Interviewer: The target is a tautomerase from Hyphomicrobiales.

Target sequence: MPLLKIHTIEGRTSEEISTLLDVLHRAMVDSFGVPEDDRYQILSQHPADHLRALDTGLGFTRTKKFVLVEIVSRPRPRAQKELFYEKACSGLLRACGIGSTDVMFTFVTNSDEDWSFGLGQAQFLTGAL

Starting nanobody, numbered sequentially along the chain: QVQLAESGGGLVQPGGSLRLSCSASGGTSKLKLMGWYRQAPGKQRELVASILLKKSGITNYADSVKGRFTISRDNVEKRVYLEMNNLKPEDTAVYYCNADDFSIIYWGQGTQVTVSS

The predicted pose of the binder on its target:
């Protein structure tokens, strides 16, 4: 049950944002094998001077199209993470015109007890999920 | 299964124009995007243009074709066009239609475009 937090620089229309979110959701479902309705996404648009990203010495240049994707999830196998990076970057290029040197991912791994979807309950612990 | 049919390739002189067409048939209801890629001999296949099949019709172009090529679509059918103007010898390639539902990518057989005097 991943939560995606997506950070962008300002300037995209609502339709461009909707497309970006749809691409990322499809990549997640296909890579992790989770249900279609496991959809939790928060998109934040930032003034350009509030989101600063360099290249960590890897030798590429970021543009105003830069996107940071945080994935908050229970543990995922390395192969699923690598597949997600590949599918997400491919979809972002085709549908959004975002090159892979403008896409950054990071996972934040948590556990069953770290999720409450509602009713003040931890549904992974109650057996409801 | 989605099937793609391209047409409109051929031989053209530098500065000339061609119009490529691609139609999608089969299970097309979930398609989200259609577009064109090209592959020249000894090079990797590269994106030329793409268009969303939603009402917005958002387009993306490779830098090398901006201002010369225009992608468009039929409003009713799953059909896309690539208008190629001011063609140059470096545009010579096999052009592939593609369609995808953000999950599966479908490819056409390709159509040859040759720009030569």
């Amino acid at each position: 049950m991943p939560l995606l937090k997506i950070h962008t620089i300002e300037g995209r229309t609502s339709e461009e944002i909707s497309t970006l979110l749809d691409v990322l959701h499809r990549a997640m479902v296909d890579s992790f094998g989770v249900p279609e309705d496991d959809r939790y996404q928060i998109l934040s648009q930032h003034p350009a001077d509030h989101l600063r990203a360099l290249d960590t010495g890897l030798g590429f240049t970021r543009t105003k199209k830069f996107v940071l994707v945080e994935i908050v999830s229970r543990p995922r196998p390395r192969a699923q993470k690598e597949l997600f990076y590949e599918k997400a970057c491919s979809g972002l290029l085709r549908a959004c015109g975002i090159g892979s040197t403008d896409v950054m991912f990071t996972f934040v791994t948590n556990s069953d007890e770290d999720w409450s979807f509602g009713l003040g309950q931890a549904q992974f612990l109650t057996g409801a999920l | 299964q989605v099937q793609l049919a391209e047409s409109g390739g051929g031989l053209v002189q530098p500065g000339g124009s061609l119009r490529l067409s691609c139609s999608a048939s089969g299970g097309t209801s979930k398609l989200k995007l259609m577009g064109w890629y090209r592959q020249a001999p000894g090079k990797q296949r590269e994106l030329v243009a793409s268009i969303l099949l939603k009402k917005s019709g958002i387009t993306n172009y490779a830098d090398s074709v901006k201002g010369r090529f225009t992608i468009s679509r039929d409003n009713v059918e799953k059909r896309v066009y690539l208008e190629m103007n001011n063609l140059k010898p470096e545009d010579t390639a096999v052009y592939y239609c593609n369609a995808d539902d953000f999950s599966i990518i479908y490819w056409g057989q390709g159509t040859q475009v040759t720009v030569s005097s």

Designer: All the structures and binding effects here are computed predictions, not measurements.

Interviewer: The first mutant is N98F, in the binder's CDR3, where the asparagine has no lasting contact with the target. Is it a predicted upgrade over the starting design?

Designer: Yes, a large one, and it becomes the best design so far. The ring rests against target R94, probably because an arginine's long, flat-tipped side chain suits an aromatic partner. Binder K66 also comes near the similarly charged target K65, without cancelling the gain.

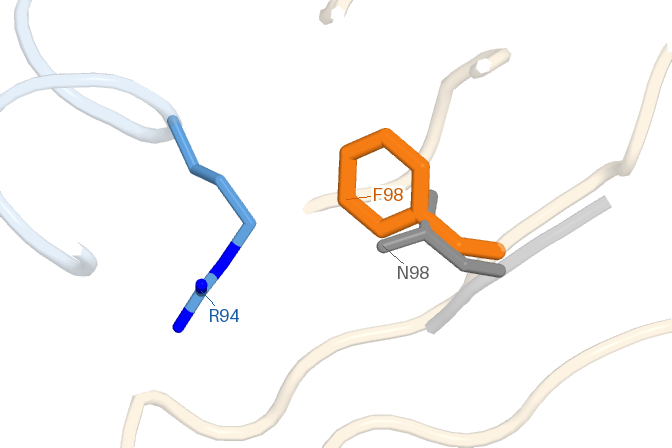
Binder mutation N98F beside target R94, with the old side chain gray, the new one orange and target residues blue. Throughout, dashed lines are the polar contacts of just the one model drawn; some don't hold up in repeat predictions, and the text doesn't count them.

Interviewer: In CDR2, K55 holds on to nothing in the target. Assess whether K55G damages predicted binding.

Designer: It doesn't; predicted binding improves, and we carry it forward. The glycine only grazes target E15, but neighboring binder S56 gains a backbone hydrogen bond to that glutamate. Glycine's flexibility may let the loop settle into place.

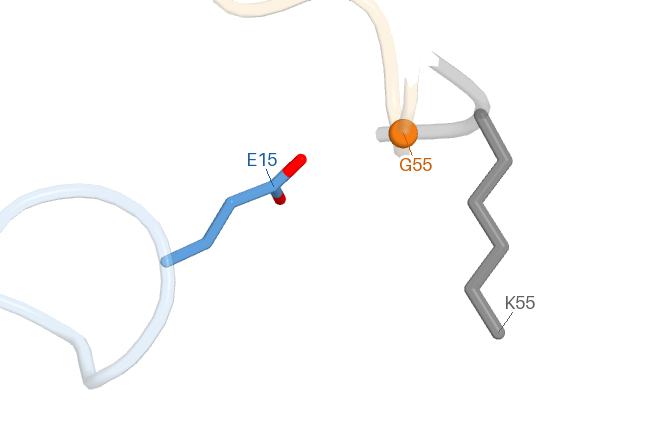
Binder mutation K55G beside target E15.

Interviewer: S103, in CDR3, hydrogen-bonds to target D30. Does S103L weaken or strengthen the modelled association?

Designer: It weakens it greatly in the model, so serine stays. Leucine only brushes target R26 and D30. It has no hydroxyl to offer the carboxylate, and a greasy group is probably a poor fit between charged residues.

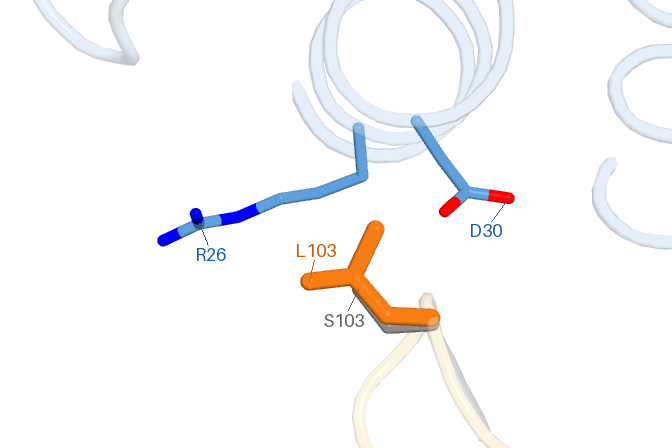
Binder mutation S103L with target R26 and D30.

Interviewer: I58, in CDR2, lies against target E15 and E16. Does I58P do anything to predicted binding?

Designer: Yes, it's predicted to weaken it, so we keep isoleucine. Proline still meets E15 but no longer E16. Its compact ring probably covers less of that helix, and it may constrain the binder's backbone too.

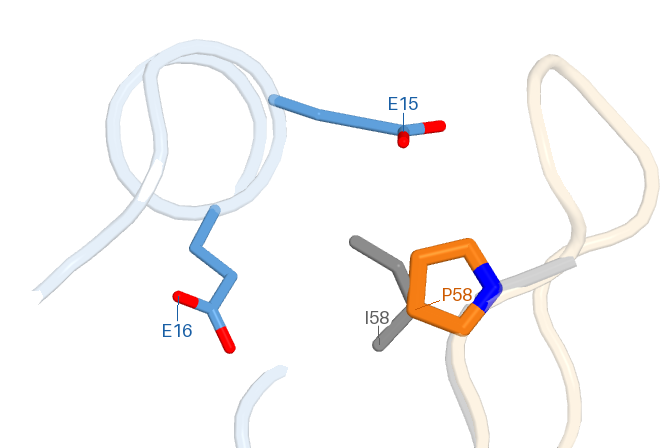
Binder mutation I58P with target E15 and E16.

Interviewer: Now G55R with D100W. The glycine grazes target E15, while D100, in CDR3, forms a salt bridge with target R94. Would I regret ordering this mutant, binding-wise?

Designer: Not really; predicted binding is about unchanged, and neither mutation is kept. The tryptophan touches target V23, G91 and R94, and binder Y37 switches from leaning on R94 to hydrogen-bonding with it. The arginine finds no stable partner, and binder S56 loses its backbone bond to E15. A gain and a loss may cancel, but the pair can't be separated.

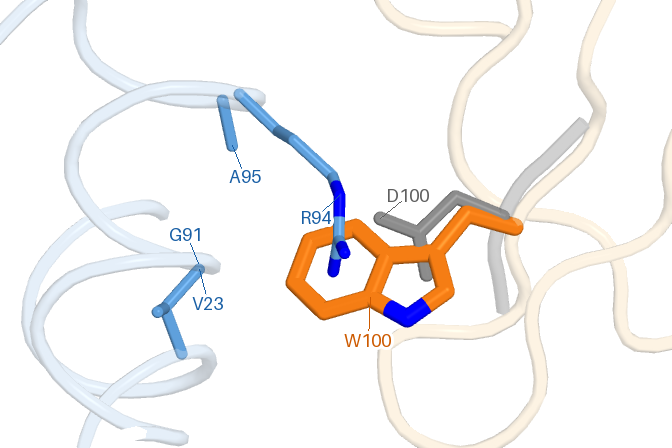
Binder mutation D100W with target V23, G91, R94 and A95.

Interviewer: I105, in CDR3, sits against target R94. Is I105K a predicted upgrade over the best design so far?

Designer: No, it's a predicted downgrade, and isoleucine remains. Lysine still touches R94, but it puts a positive charge beside the arginine's own. Repulsion is the likely cost.

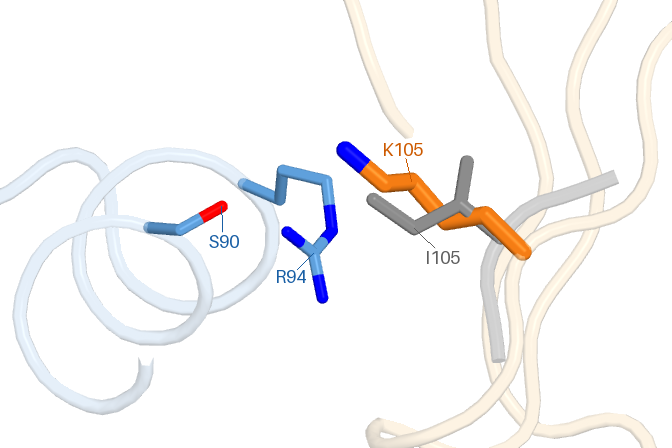
Binder mutation I105K with target S90 and R94.

Interviewer: S56, in CDR2, hydrogen-bonds to target E15 through both backbone and side chain. Assess whether S56Y damages predicted binding.

Designer: It does; predicted binding suffers, so we leave it behind. The backbone bond survives, but the side chain now merely lies against E15. Tyrosine has a hydroxyl too, though apparently too far out to replace serine's.

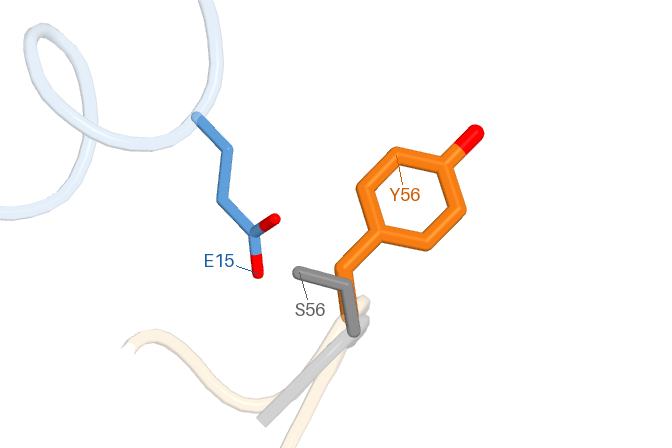
Binder mutation S56Y beside target E15.

Interviewer: L33, in CDR1, touches target R94 and A95. Does L33A weaken or strengthen the modelled association?

Designer: It does neither in the model, and leucine stays for now. Alanine has no persistent contact with the target, but binder L52 now reaches A95. That may make up for what the leucine provided.

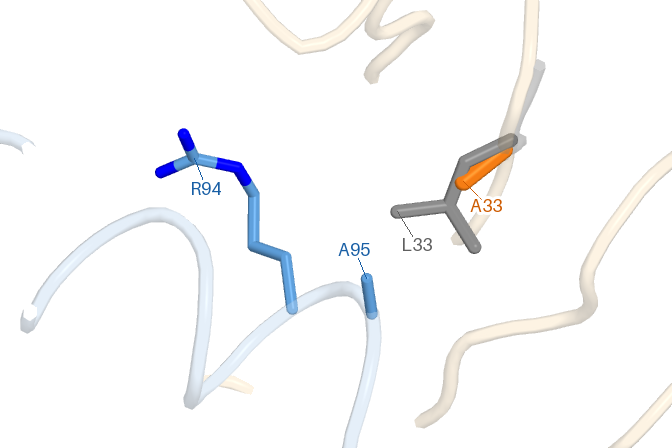
Binder mutation L33A with target R94 and A95.

Interviewer: F102, in CDR3, nestles among target D22, V23, R26 and A95. Does F102R do anything to predicted binding?

Designer: Yes, it's predicted to weaken it, and we don't adopt it. Arginine keeps D22, V23 and R26 but loses A95, and forms no salt bridge with D22. A flexible, charged chain probably fills this partly nonpolar site less well than a ring.

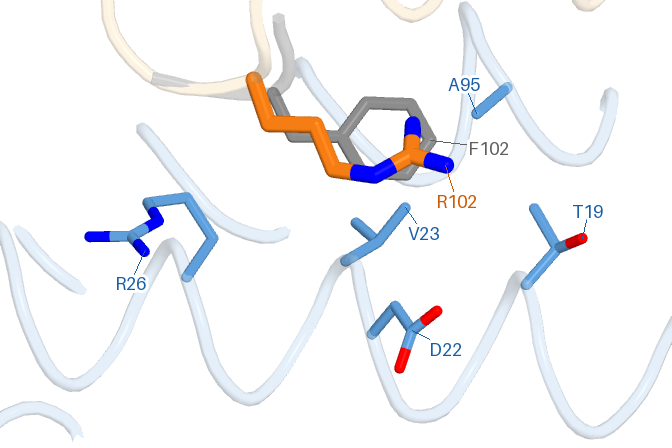
Binder mutation F102R with target T19, D22, V23, R26 and A95.

Interviewer: Back to S103 and its hydrogen bond to target D30. Is S103D something I'd regret ordering?

Designer: Probably; predicted binding gets much worse, so serine stays again. Aspartate touches target R26 but brings its negative charge up to D30. Like leucine, it gives up the hydrogen bond, which suggests that this spot needs a donor.

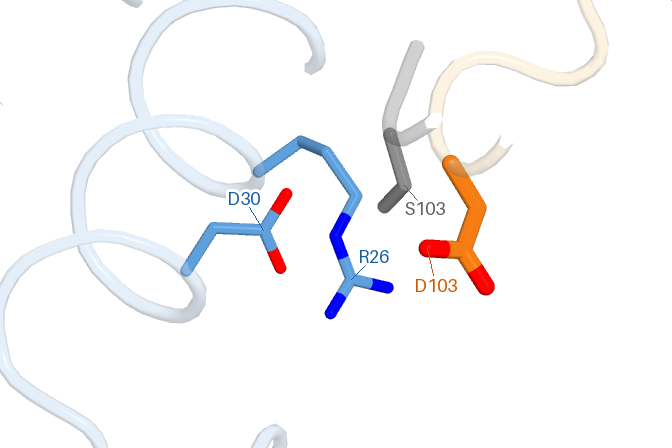
Binder mutation S103D with target R26 and D30.

Interviewer: Next is L33V with D100Y. The leucine touches target R94 and A95, and the aspartate has its salt bridge to R94. Is the pair a predicted upgrade?

Designer: Yes, it's a predicted upgrade and becomes the best design so far. Valine touches only A95, while tyrosine lies against target G91 and R94. Binder Y37 gains a hydrogen bond to R94, and binder L52 reaches A95. Closer packing around this helix may outweigh the lost salt bridge, but neither mutation can take the credit alone.

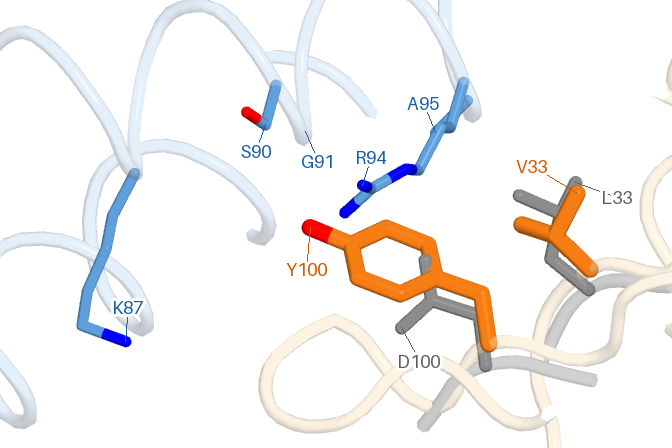
Binder mutations D100Y and L33V with target K87, S90, G91, R94 and A95.

Interviewer: F102 still sits among target D22, V23, R26 and A95. Assess whether F102Y damages predicted binding.

Designer: It doesn't; predicted binding is stable, and with no gain we keep phenylalanine. Tyrosine touches the same residues. The ring seems to do the work, with the hydroxyl adding little.

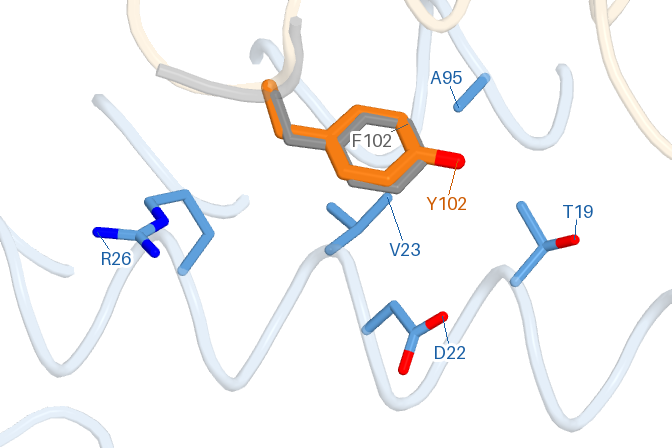
Binder mutation F102Y with target T19, D22, V23, R26 and A95.

Interviewer: Take the same phenylalanine, with the same neighbors. Does F102D weaken or strengthen the modelled association?

Designer: It weakens it sharply in the model, so we discard it. Aspartate touches only target R26. Elsewhere, binder Y37 stops leaning on target R94, and binder S103 on R26. A short, charged side chain likely leaves the site unfilled and unsettles nearby contacts.

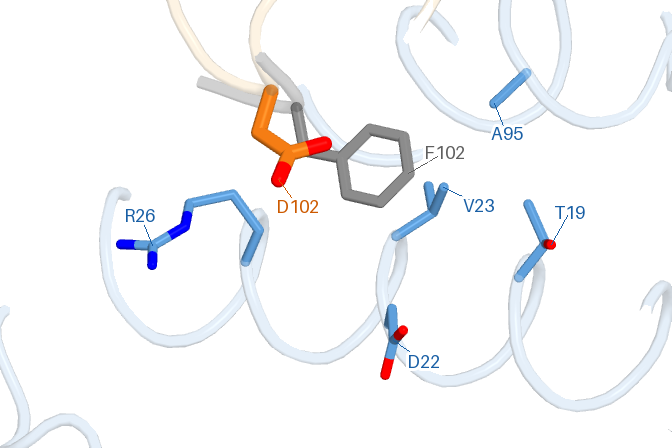
Binder mutation F102D with target T19, D22, V23, R26 and A95.

Interviewer: Now S56A with F102V. The serine hydrogen-bonds to target E15, and the ring spans D22, V23, R26 and A95. Does this pair do anything to predicted binding?

Designer: Yes, it's predicted to weaken it greatly, and neither mutation is kept. Alanine lets go of E15, and valine misses A95. Binder Y37 and S50 lose their hydrogen bonds to target R94, while binder L52 leaves A95 for E15 and E16. A new salt bridge from binder K32 to target D22 doesn't rescue it. The binder seems to shift, and either mutation could be responsible.

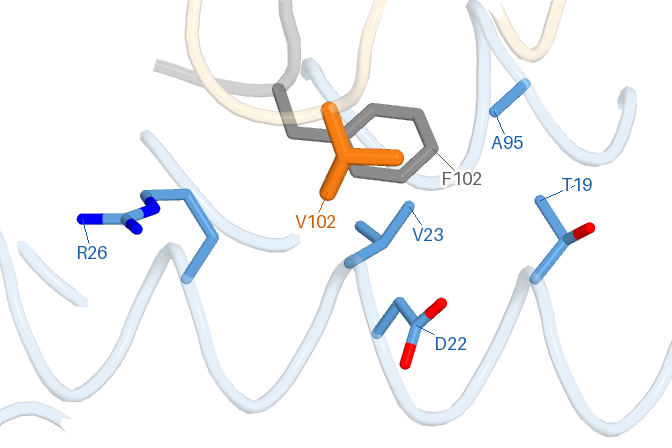
Binder mutation F102V with target T19, D22, V23, R26 and A95.

Interviewer: V33, in CDR1, touches target A95. Would I regret ordering V33I?

Designer: Probably; predicted binding gets worse, so valine stays. Isoleucine still touches A95, but binder L52 loses that contact and binder Y37 no longer leans on target R94. It may crowd its neighbors. Size alone can't be the whole explanation, since leucine and alanine fare alike in the earlier design.

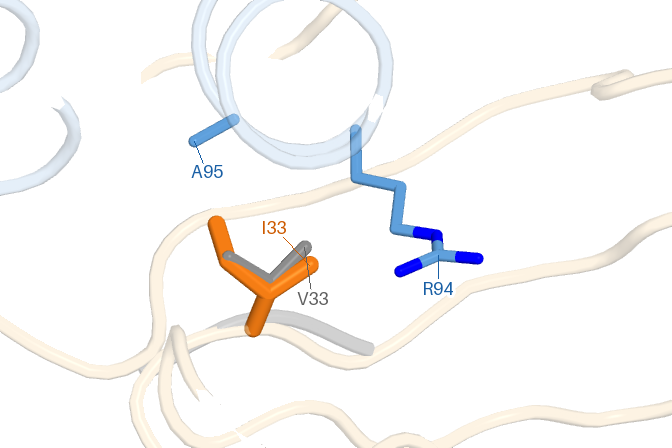
Binder mutation V33I with target R94 and A95.

Interviewer: Which design comes out best overall?

Designer: The one carrying L33V, K55G, N98F and D100Y. It is predicted to bind far better than the start, and its modelled interface is a confident one.

Final sequence: QVQLAESGGGLVQPGGSLRLSCSASGGTSKLKVMGWYRQAPGKQRELVASILLKGSGITNYADSVKGRFTISRDNVEKRVYLEMNNLKPEDTAVYYCFAYDFSIIYWGQGTQVTVSS

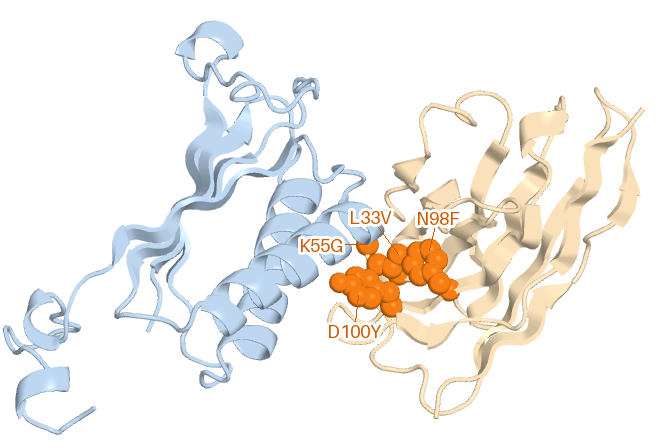
The final complex, with the target pale blue, the binder pale orange and the side chains that differ from the start as orange spheres.

Interviewer: What does this target want from a binder?

Designer: The predictions favor surrounding target R94 with uncharged, largely aromatic side chains: binder F98, Y100, Y37 and I105. F98 gives the clearest gain, while Y100 shows a benefit only together with V33. Alongside, V33 and L52 cover target A95, and binder S50 and N60 hydrogen-bond to the target backbone, though those two are never varied.

On the helix running from target E15 to D30, the predictions favor a ring at binder position 102, either phenylalanine or tyrosine. They also favor serines at 56 and 103 to hydrogen-bond with E15 and D30, glycine at 55 and isoleucine at 58.

They disfavor a positive charge at 105 beside R94, a negative one at 103 beside D30, and either charge at 102. Bulky replacements for the two serines, proline at 58 and isoleucine in place of V33 are also predicted to cost binding.